# An antibody Fv against an Algoriphagus thioredoxin family protein

## The starting interface

The starting design is an antibody Fv that sits across a helix and neighbouring loop of its target, a thioredoxin family protein (possibly one domain of it) from unclassified Algoriphagus. All structures and binding outcomes here are computed rather than measured.

Target: MSTLPKTKVKILHSSCCSIFPPIREQVERVAAGKNIQVEVEELSEMKDTMLYGALRFPSLVIHGKVYSYDEYAEDEKLVALLK

Starting design: VH: QVQLPESGPRLVKPSETLSLTCSVSGESITDSDYSWTWIRQHPGKGLEWIGNIDYSGSTDYSPSLKTRLTISIDTSKNQFYLRLNSATAADTAVYYCARVRLYIGIEGPRPTGMDVWGQGTTVTVSS VL: DIVMTQSPLSLPVTPGEPASISCRSSQSLLDNNGPNFLDWYLQKPGQSPQLLIYLAMFRASGVPDRFSGSGSGTYFTLKISRVEAEDVGVYYCMQSLEYPLTFGQGTKVEIK

In silico complex, binder last:
Amino acid sequence: MSTLPKTKVKILHSSCCSIFPPIREQVERVAAGKNIQVEVEELSEMKDTMLYGALRFPSLVIHGKVYSYDEYAEDEKLVALLK
Amino acid sequence: QVQLPESGPRLVKPSETLSLTCSVSGESITDSDYSWTWIRQHPGKGLEWIGNIDYSGSTDYSPSLKTRLTISIDTSKNQFYLRLNSATAADTAVYYCARVRLYIGIEGPRPTGMDVWGQGTTVTVSS
Amino acid sequence: DIVMTQSPLSLPVTPGEPASISCRSSQSLLDNNGPNFLDWYLQKPGQSPQLLIYLAMFRASGVPDRFSGSGSGTYFTLKISRVEAEDVGVYYCMQSLEYPLTFGQGTKVEIK
């Protein structure tokens, strides 16, 4: 299989909570449906998440921009961010 | 693990160009989490920022050096460079390269934390 | 340009005792919706600088917890709860809110 450029996706979680929505699974699923290669990293400690200026959690970092997950939770909106 | 050795001539004659290379190992220079920095330290003095470059080639320069300064990047070699034209004795210093972590905010990336530094190279500008 | 002013410039210390270094900026380093863009660095004798604290309060990887940063706006403090012999060197604050990035003058910490 040829190597395609991977889209880096960071999932930012609140440091106060241990139960996370299955966002990684969703990202991987919608990316595969559009033949988009992704590299997913999940961050939850404040020392890491503070670097991204997120106002709400969970948040996504894609193409150097921060998005609130609740605004892009629908599959169609999420896949549009990955393109 | 990540290392940033600086290299280049240690003696530069006045009016010539000071040229240095920073070789990045242990990670890709194209990682969008970082930008790349040159810093210098004059003998017996503090630290002075020279300039930054990101993976796209976008630069920011110290105003005091801007007219003589070029910072460039070669992603295929995983290196970035410093050129300072018309060198004078005032350019004698230890030169460092460093990796800068980026804060990714709504208004775009900002530098925060130079978390990996090269070992430094002394450049003397003298006849 | 944002001017960074450190105090004291020289700090003789006794091992085991606390130490504190202050840094003032000529403008607030607080981003509207974010943190303070203030770093602390240590340059040990004969070595490259190393990052201690970023965004005013977070310790860099590998930095002992005896180091802490605090402050907001225009006044910041680096504290060492119990100084050790290996903590000697020159400490610098640096602002990264605006270009050009600017350092304080340095605080030389040495054993009495």

Numbering is sequential along each chain. In CDR-H3, heavy R101, Y103, I104 and I106 cover target M50 to L55, and heavy I104 pairs backbones with target L51. Light Y54, L55 and F58 lie along the helix bearing target M46, K47, M50 and L51. Heavy D31 and D33 meet strand lysines of the target. Each candidate is built on the reference, the best design so far, and compared with it.

## The strand lysines and the target loop

The first candidate combines heavy D33->Y, heavy T112->L and light F58->Q. Originally, heavy D33 forms salt bridges with target K8 and K10, heavy T112 grazes target L51, and light F58 rests on target M46, K47 and M50. The set is predicted to strongly disfavor binding. No reliable pose emerges, though losing a charge pair and an aromatic surface together could be the cause.

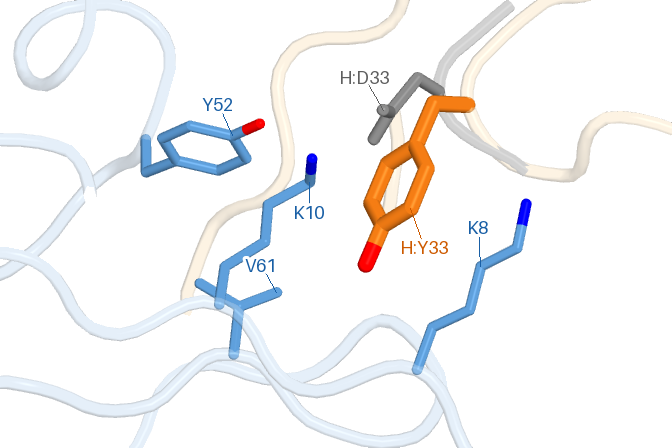
Heavy D33->Y near target K8, K10, Y52 and V61, with the old side chain gray, the new one orange and target residues blue. Dashes in these pictures mark polar contacts in a single prediction; some don't hold up in repeat predictions, and the text doesn't count them.

Heavy S32->G alters a residue without steady target contact, while heavy I106->Q replaces one lying against target L55. In the prediction, this candidate outperforms the reference and takes its place. Heavy G32 stays uninvolved, whereas heavy Q106 keeps the packing and adds a hydrogen bond to the target G53 backbone. An amide plausibly suits this exposed loop, although the mutations are not tested separately.

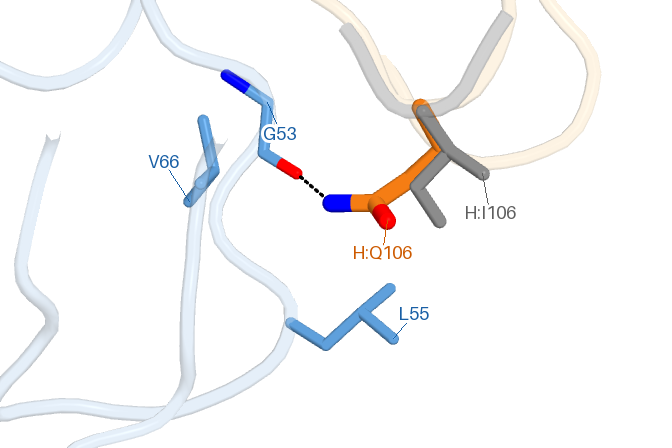
Heavy I106->Q beside target G53, L55 and V66.

## The light chain along the helix

Next come heavy G113->N, light Y54->R and light F58->W. Heavy G113 has no steady contact, and light F58 covers the helix. Light Y54, a framework residue, hydrogen-bonds to the target K47 backbone and leans on target K47 and L51. On this prediction, the mutations would strengthen binding, and all are carried forward. Light R54 keeps only the hydrogen bond, light W58 keeps the same partners, and heavy N113 gains none. Heavy Y103 trades target M50 for Y52 and heavy I104 reaches target V66, so a resettled CDR-H3 may contribute.

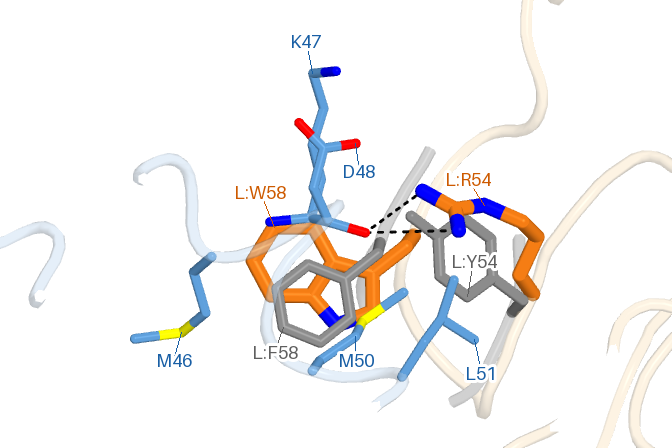
Light F58->W and Y54->R beside target M46, K47, D48, M50 and L51.

Heavy D31->R reverses a charge paired with target K8, and light L55->F enlarges a residue touching target M50. The pair is expected to disfavor binding. Light F55 adds target L51, but heavy R31 finds no steady partner and heavy I104 leaves target G64. The broken salt bridge is a likely cost.

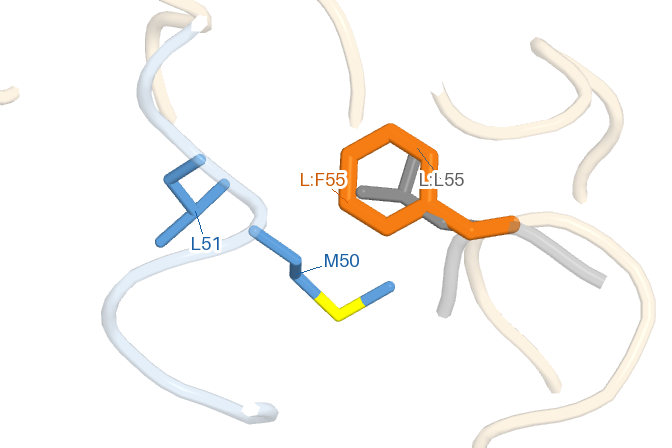
Light L55->F beside target M50 and L51.

## CDR-H3 and its light-chain neighbours

Heavy I104->A and Q106->G accompany light W58->F, on the helix. Heavy I104 bonds to the backbones of target L51 and G53 and nestles against target Y52, G64 and V66; heavy Q106 holds target G53 and L55. The candidate is modelled to fall far below the reference. Its pose is uncertain, perhaps because the truncations strip CDR-H3 of much of its contact surface.

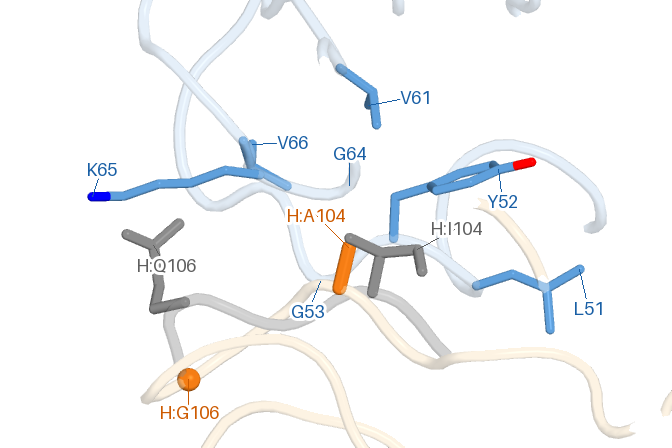
Heavy I104->A and Q106->G near target L51, Y52, G53, V61, G64, K65 and V66.

Heavy P109->T changes a residue brushing target G64, and light L55->R puts a charge beside target M50. Predicted binding is weaker. Heavy T109 remains marginal. Light R55 contacts target M50 and L51 and takes over the target K47 backbone bond from light R54, while heavy I104 loses target V66. Neighbouring arginines may compete for that carbonyl.

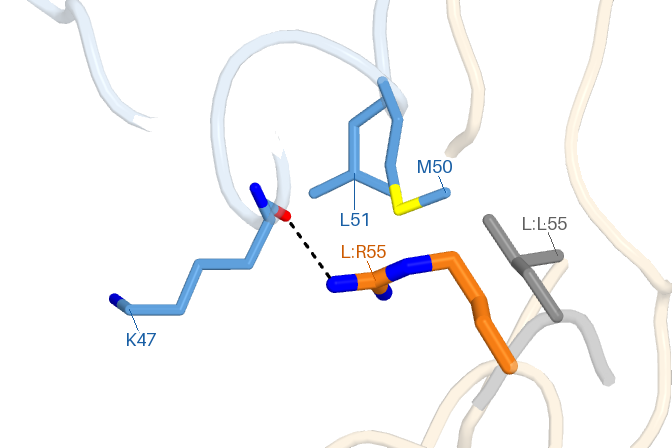
Light L55->R beside target K47, M50 and L51.

Heavy I104->V shortens the side chain lying against target Y52, G64 and V66, and light P35->I replaces a proline skimming target M50. The model finds this strongly unfavorable for binding. Light I35 now packs against target M50, but heavy V104 retains only the target L51 backbone bond and Y52 contact. Heavy Y103 also leaves target Y52, and heavy D33 nears the like-charged target E41. Valine may be too short to seat the loop.

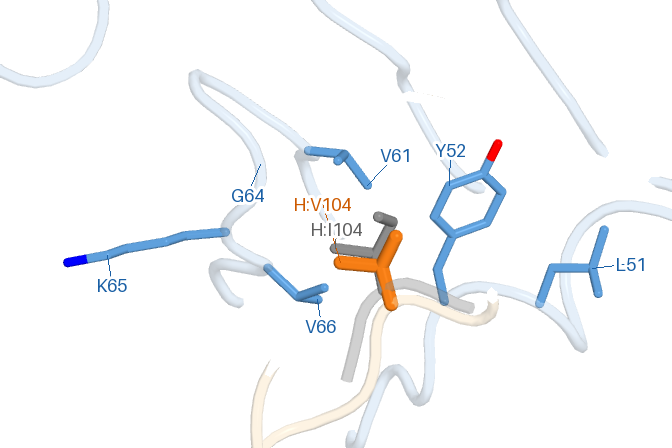
Heavy I104->V near target L51, Y52, V61, G64, K65 and V66.

Heavy R101->G, L102->Y and I104->M all alter CDR-H3. Heavy R101 lies on target L51 and hydrogen-bonds to target Y52, heavy L102 grazes target L51, and heavy I104 pairs with the target backbone. This candidate is predicted to underperform the reference badly. It cannot be placed with confidence; glycine and flexible methionine may loosen the loop.

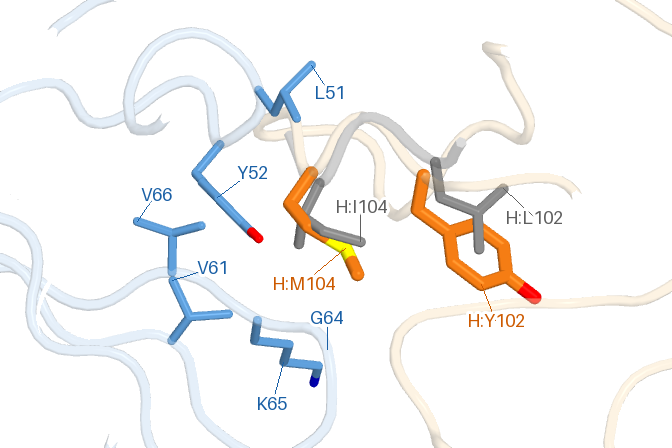
Heavy I104->M and L102->Y near target L51, Y52, V61, G64, K65 and V66.

Heavy G108->N changes a residue with no steady contact, and light R54->K changes the one bonded to the target K47 backbone. Binding is expected to be much weaker. Neither new residue holds the target. Heavy D33 and G105 gain hydrogen bonds to target Y52, but heavy Y103 loses target Y52, heavy I104 its target G53 bond, and light W58 target M46. Lysine's charge apparently cannot replace arginine's reach, though removing the glycine may also matter.

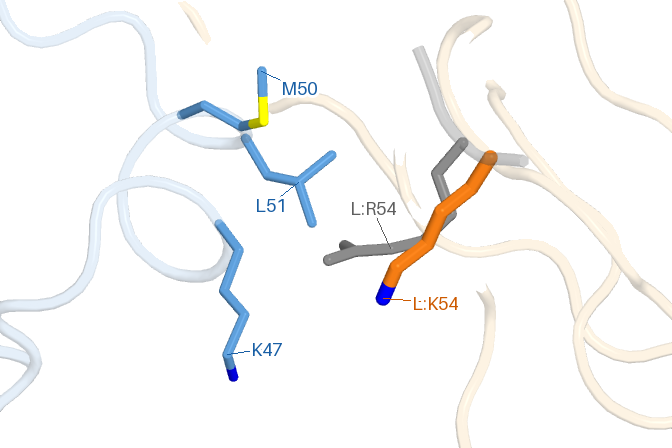
Light R54->K near target K47, M50 and L51.

Heavy R101->I and Y103->F remove polar groups from residues that both touch target L51 and Y52. The pair strongly disfavors binding in the prediction. Packing persists, and heavy D33 regains target K8, but the hydrogen bond from heavy 101 to target Y52 disappears. This patch may need polar partners as well as hydrophobic cover.

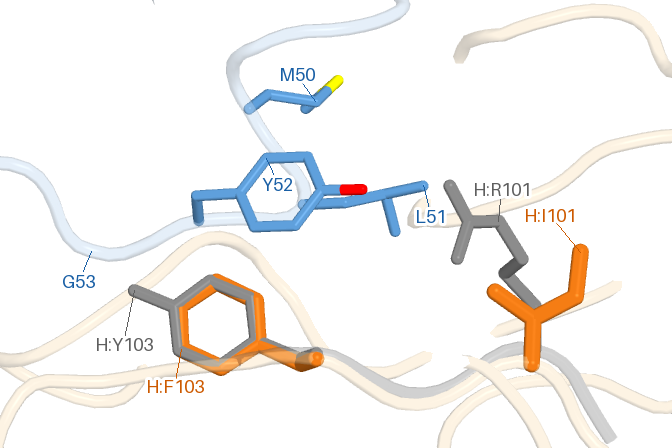
Heavy Y103->F and R101->I beside target M50, L51, Y52 and G53.

## The rim of the site

Heavy T112->R and light N33->E add charges at positions that only brush target L51 and L55, respectively. The computed result is far below the reference. No dependable pose is found, though charges beside leucines could be costly to shield from water.

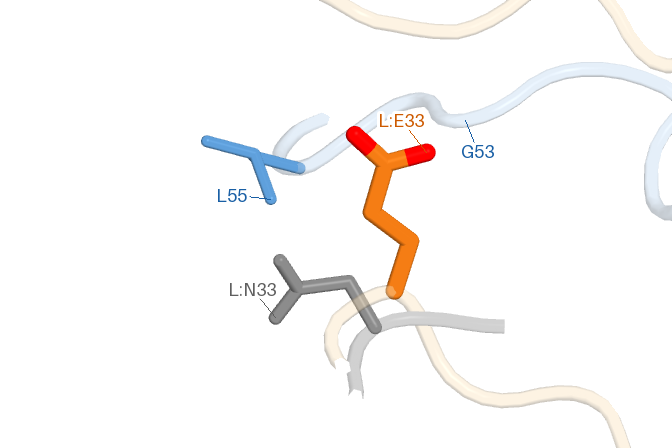
Light N33->E near target G53 and L55.

Heavy L102->F and G105->F add bulk where the old residues graze target L51 and target G53 and V66, respectively, while light L55->V shortens a contact with target M50. On this prediction, binding would be much weaker. The pose is again unresolved; a ring in place of glycine could crowd the target loop.

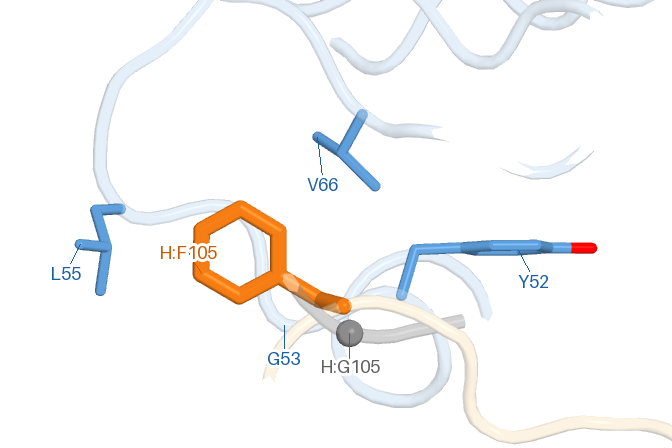
Heavy G105->F near target Y52, G53, L55 and V66.

## Charged and aromatic contacts

Heavy D33->E lengthens the partner of target K10, and light R54->V removes the group bonded to target K47. These mutations are predicted to disfavor binding. Heavy E33 keeps its salt bridge and bonds to target Y52, while light V54 touches target M50. Heavy G105 and light N33 gain contacts too, but heavy D31 loses target K8, light L55 target M50, and light W58 target K47. Valine cannot supply the hydrogen bond, which may unsettle the helix contacts.

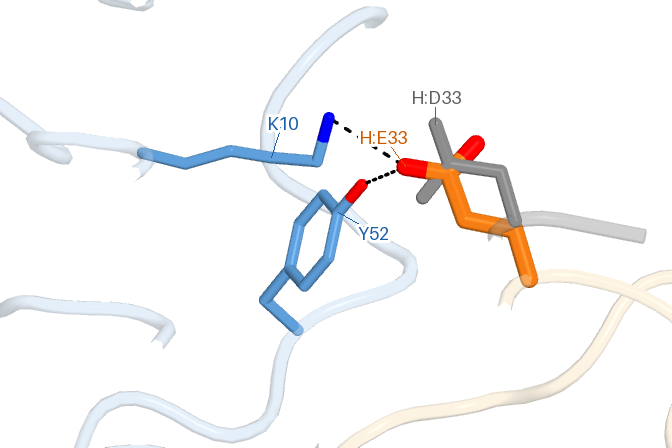
Heavy D33->E beside target K10 and Y52.

Heavy Y103->F, over target L51 and Y52, is paired with light L55->M, against target M50. The candidate is modelled to underperform the reference. Both keep their partners and heavy F103 adds target M50, but heavy I104 loses target V66 and heavy D33 approaches target E41. The contacts offer no clear explanation.

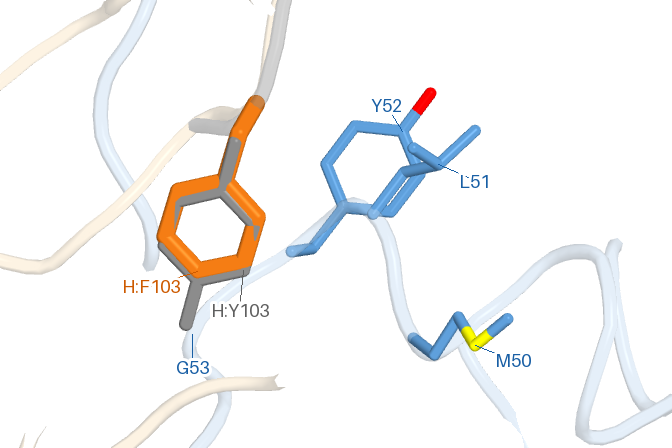
Heavy Y103->F beside target M50, L51, Y52 and G53.

Heavy P109->T, at the fringe near target G64, now joins light W58->F, over target M46, K47 and M50. Predicted binding is stronger, and this becomes the reference. Heavy T109 has no steady contact and light F58 keeps the same partners. Heavy I104 shifts from target V66 to V61 and light L55 gains target L51, although light R54 nears the positive charge of target K47. The fit may be snugger. Both mutations appeared in poorer candidates, so those results probably reflected their companions.

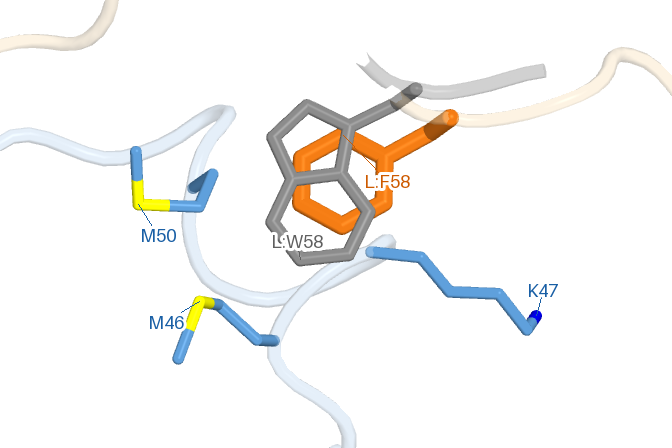
Light W58->F beside target M46, K47 and M50.

## Around target L51

Heavy L102->Y and T112->V change residues that just reach target L51. The pair is expected to disfavor binding. Both remain peripheral. Heavy D33 regains target K8 and light R54 escapes its like-charge contact, but heavy I104 loses target V61 and light L55 loses target L51. That packing may matter more than the improved charge arrangement.

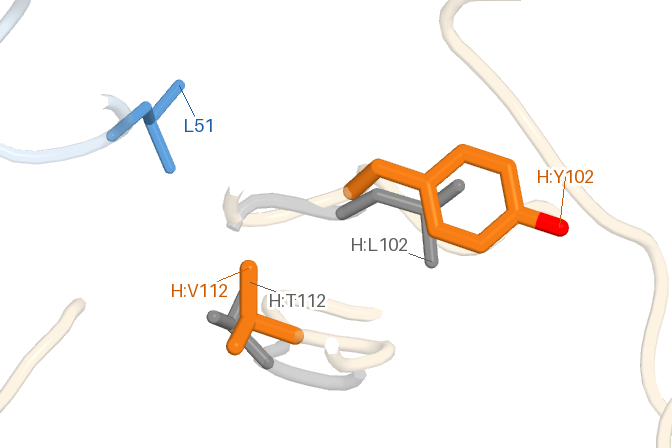
Heavy L102->Y and T112->V near target L51.

Heavy T112->S and light P35->L alter glancing contacts with target L51 and M50, respectively, and light L55->V trims a residue resting on both. In the prediction, the candidate falls far short of the reference. It yields no trustworthy pose, so thinner cover of the helix is only a possible cause.

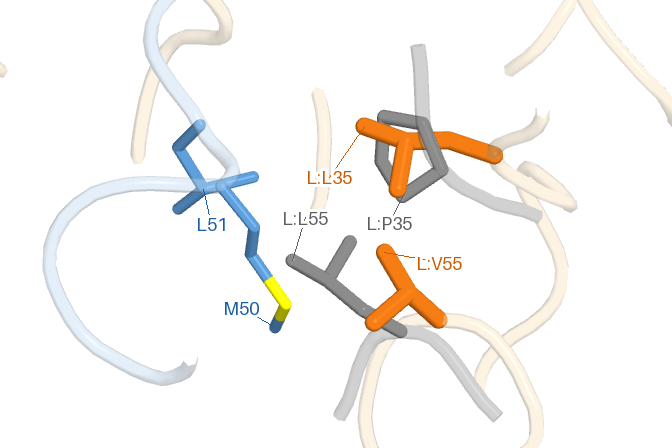
Light L55->V and P35->L near target M50 and L51.

## What the target wants

The best design carries heavy S32->G, I106->Q, P109->T and G113->N with light Y54->R; light 58 is phenylalanine again. It is predicted to bind far better than the start, with a confidently modelled interface.

Final design: VH: QVQLPESGPRLVKPSETLSLTCSVSGESITDGDYSWTWIRQHPGKGLEWIGNIDYSGSTDYSPSLKTRLTISIDTSKNQFYLRLNSATAADTAVYYCARVRLYIGQEGTRPTNMDVWGQGTTVTVSS VL: DIVMTQSPLSLPVTPGEPASISCRSSQSLLDNNGPNFLDWYLQKPGQSPQLLIRLAMFRASGVPDRFSGSGSGTYFTLKISRVEAEDVGVYYCMQSLEYPLTFGQGTKVEIK

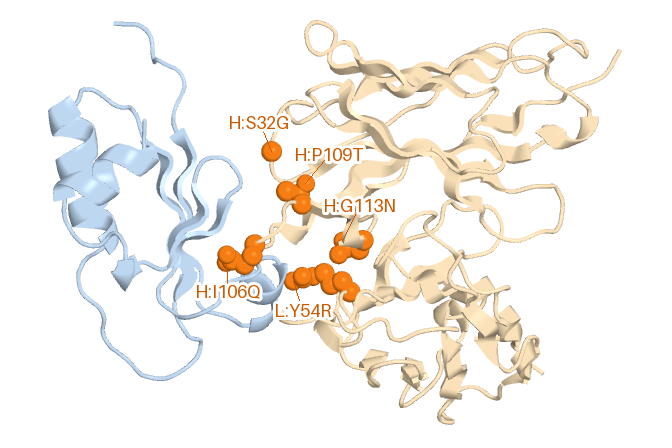
The final complex, with the target pale blue, the binder pale orange and side chains that differ from the start as orange spheres.

Because mutations always come in groups, these preferences are inferences. Over target L51 to G53, the predictions favor heavy R101 and Y103, which combine packing with polar groups, and isoleucine at heavy 104, which reaches target Y52, V61 and G64 while its backbone pairs with the target. Glutamine at heavy 106 offers a further backbone bond. Along the helix they favor arginine at light 54 to bond the target K47 backbone, leucine at light 55 and an aromatic ring at light 58. Aspartates at heavy 31 and 33 complement target K8 and K10.

The predictions argue against shrinking or replacing heavy I104, removing those acids, or giving up the hydrogen bond from light 54. They also caution against added bulk or charge at the rim, including heavy 102, 105 and 112, where even a faint contact does not make a position free to change.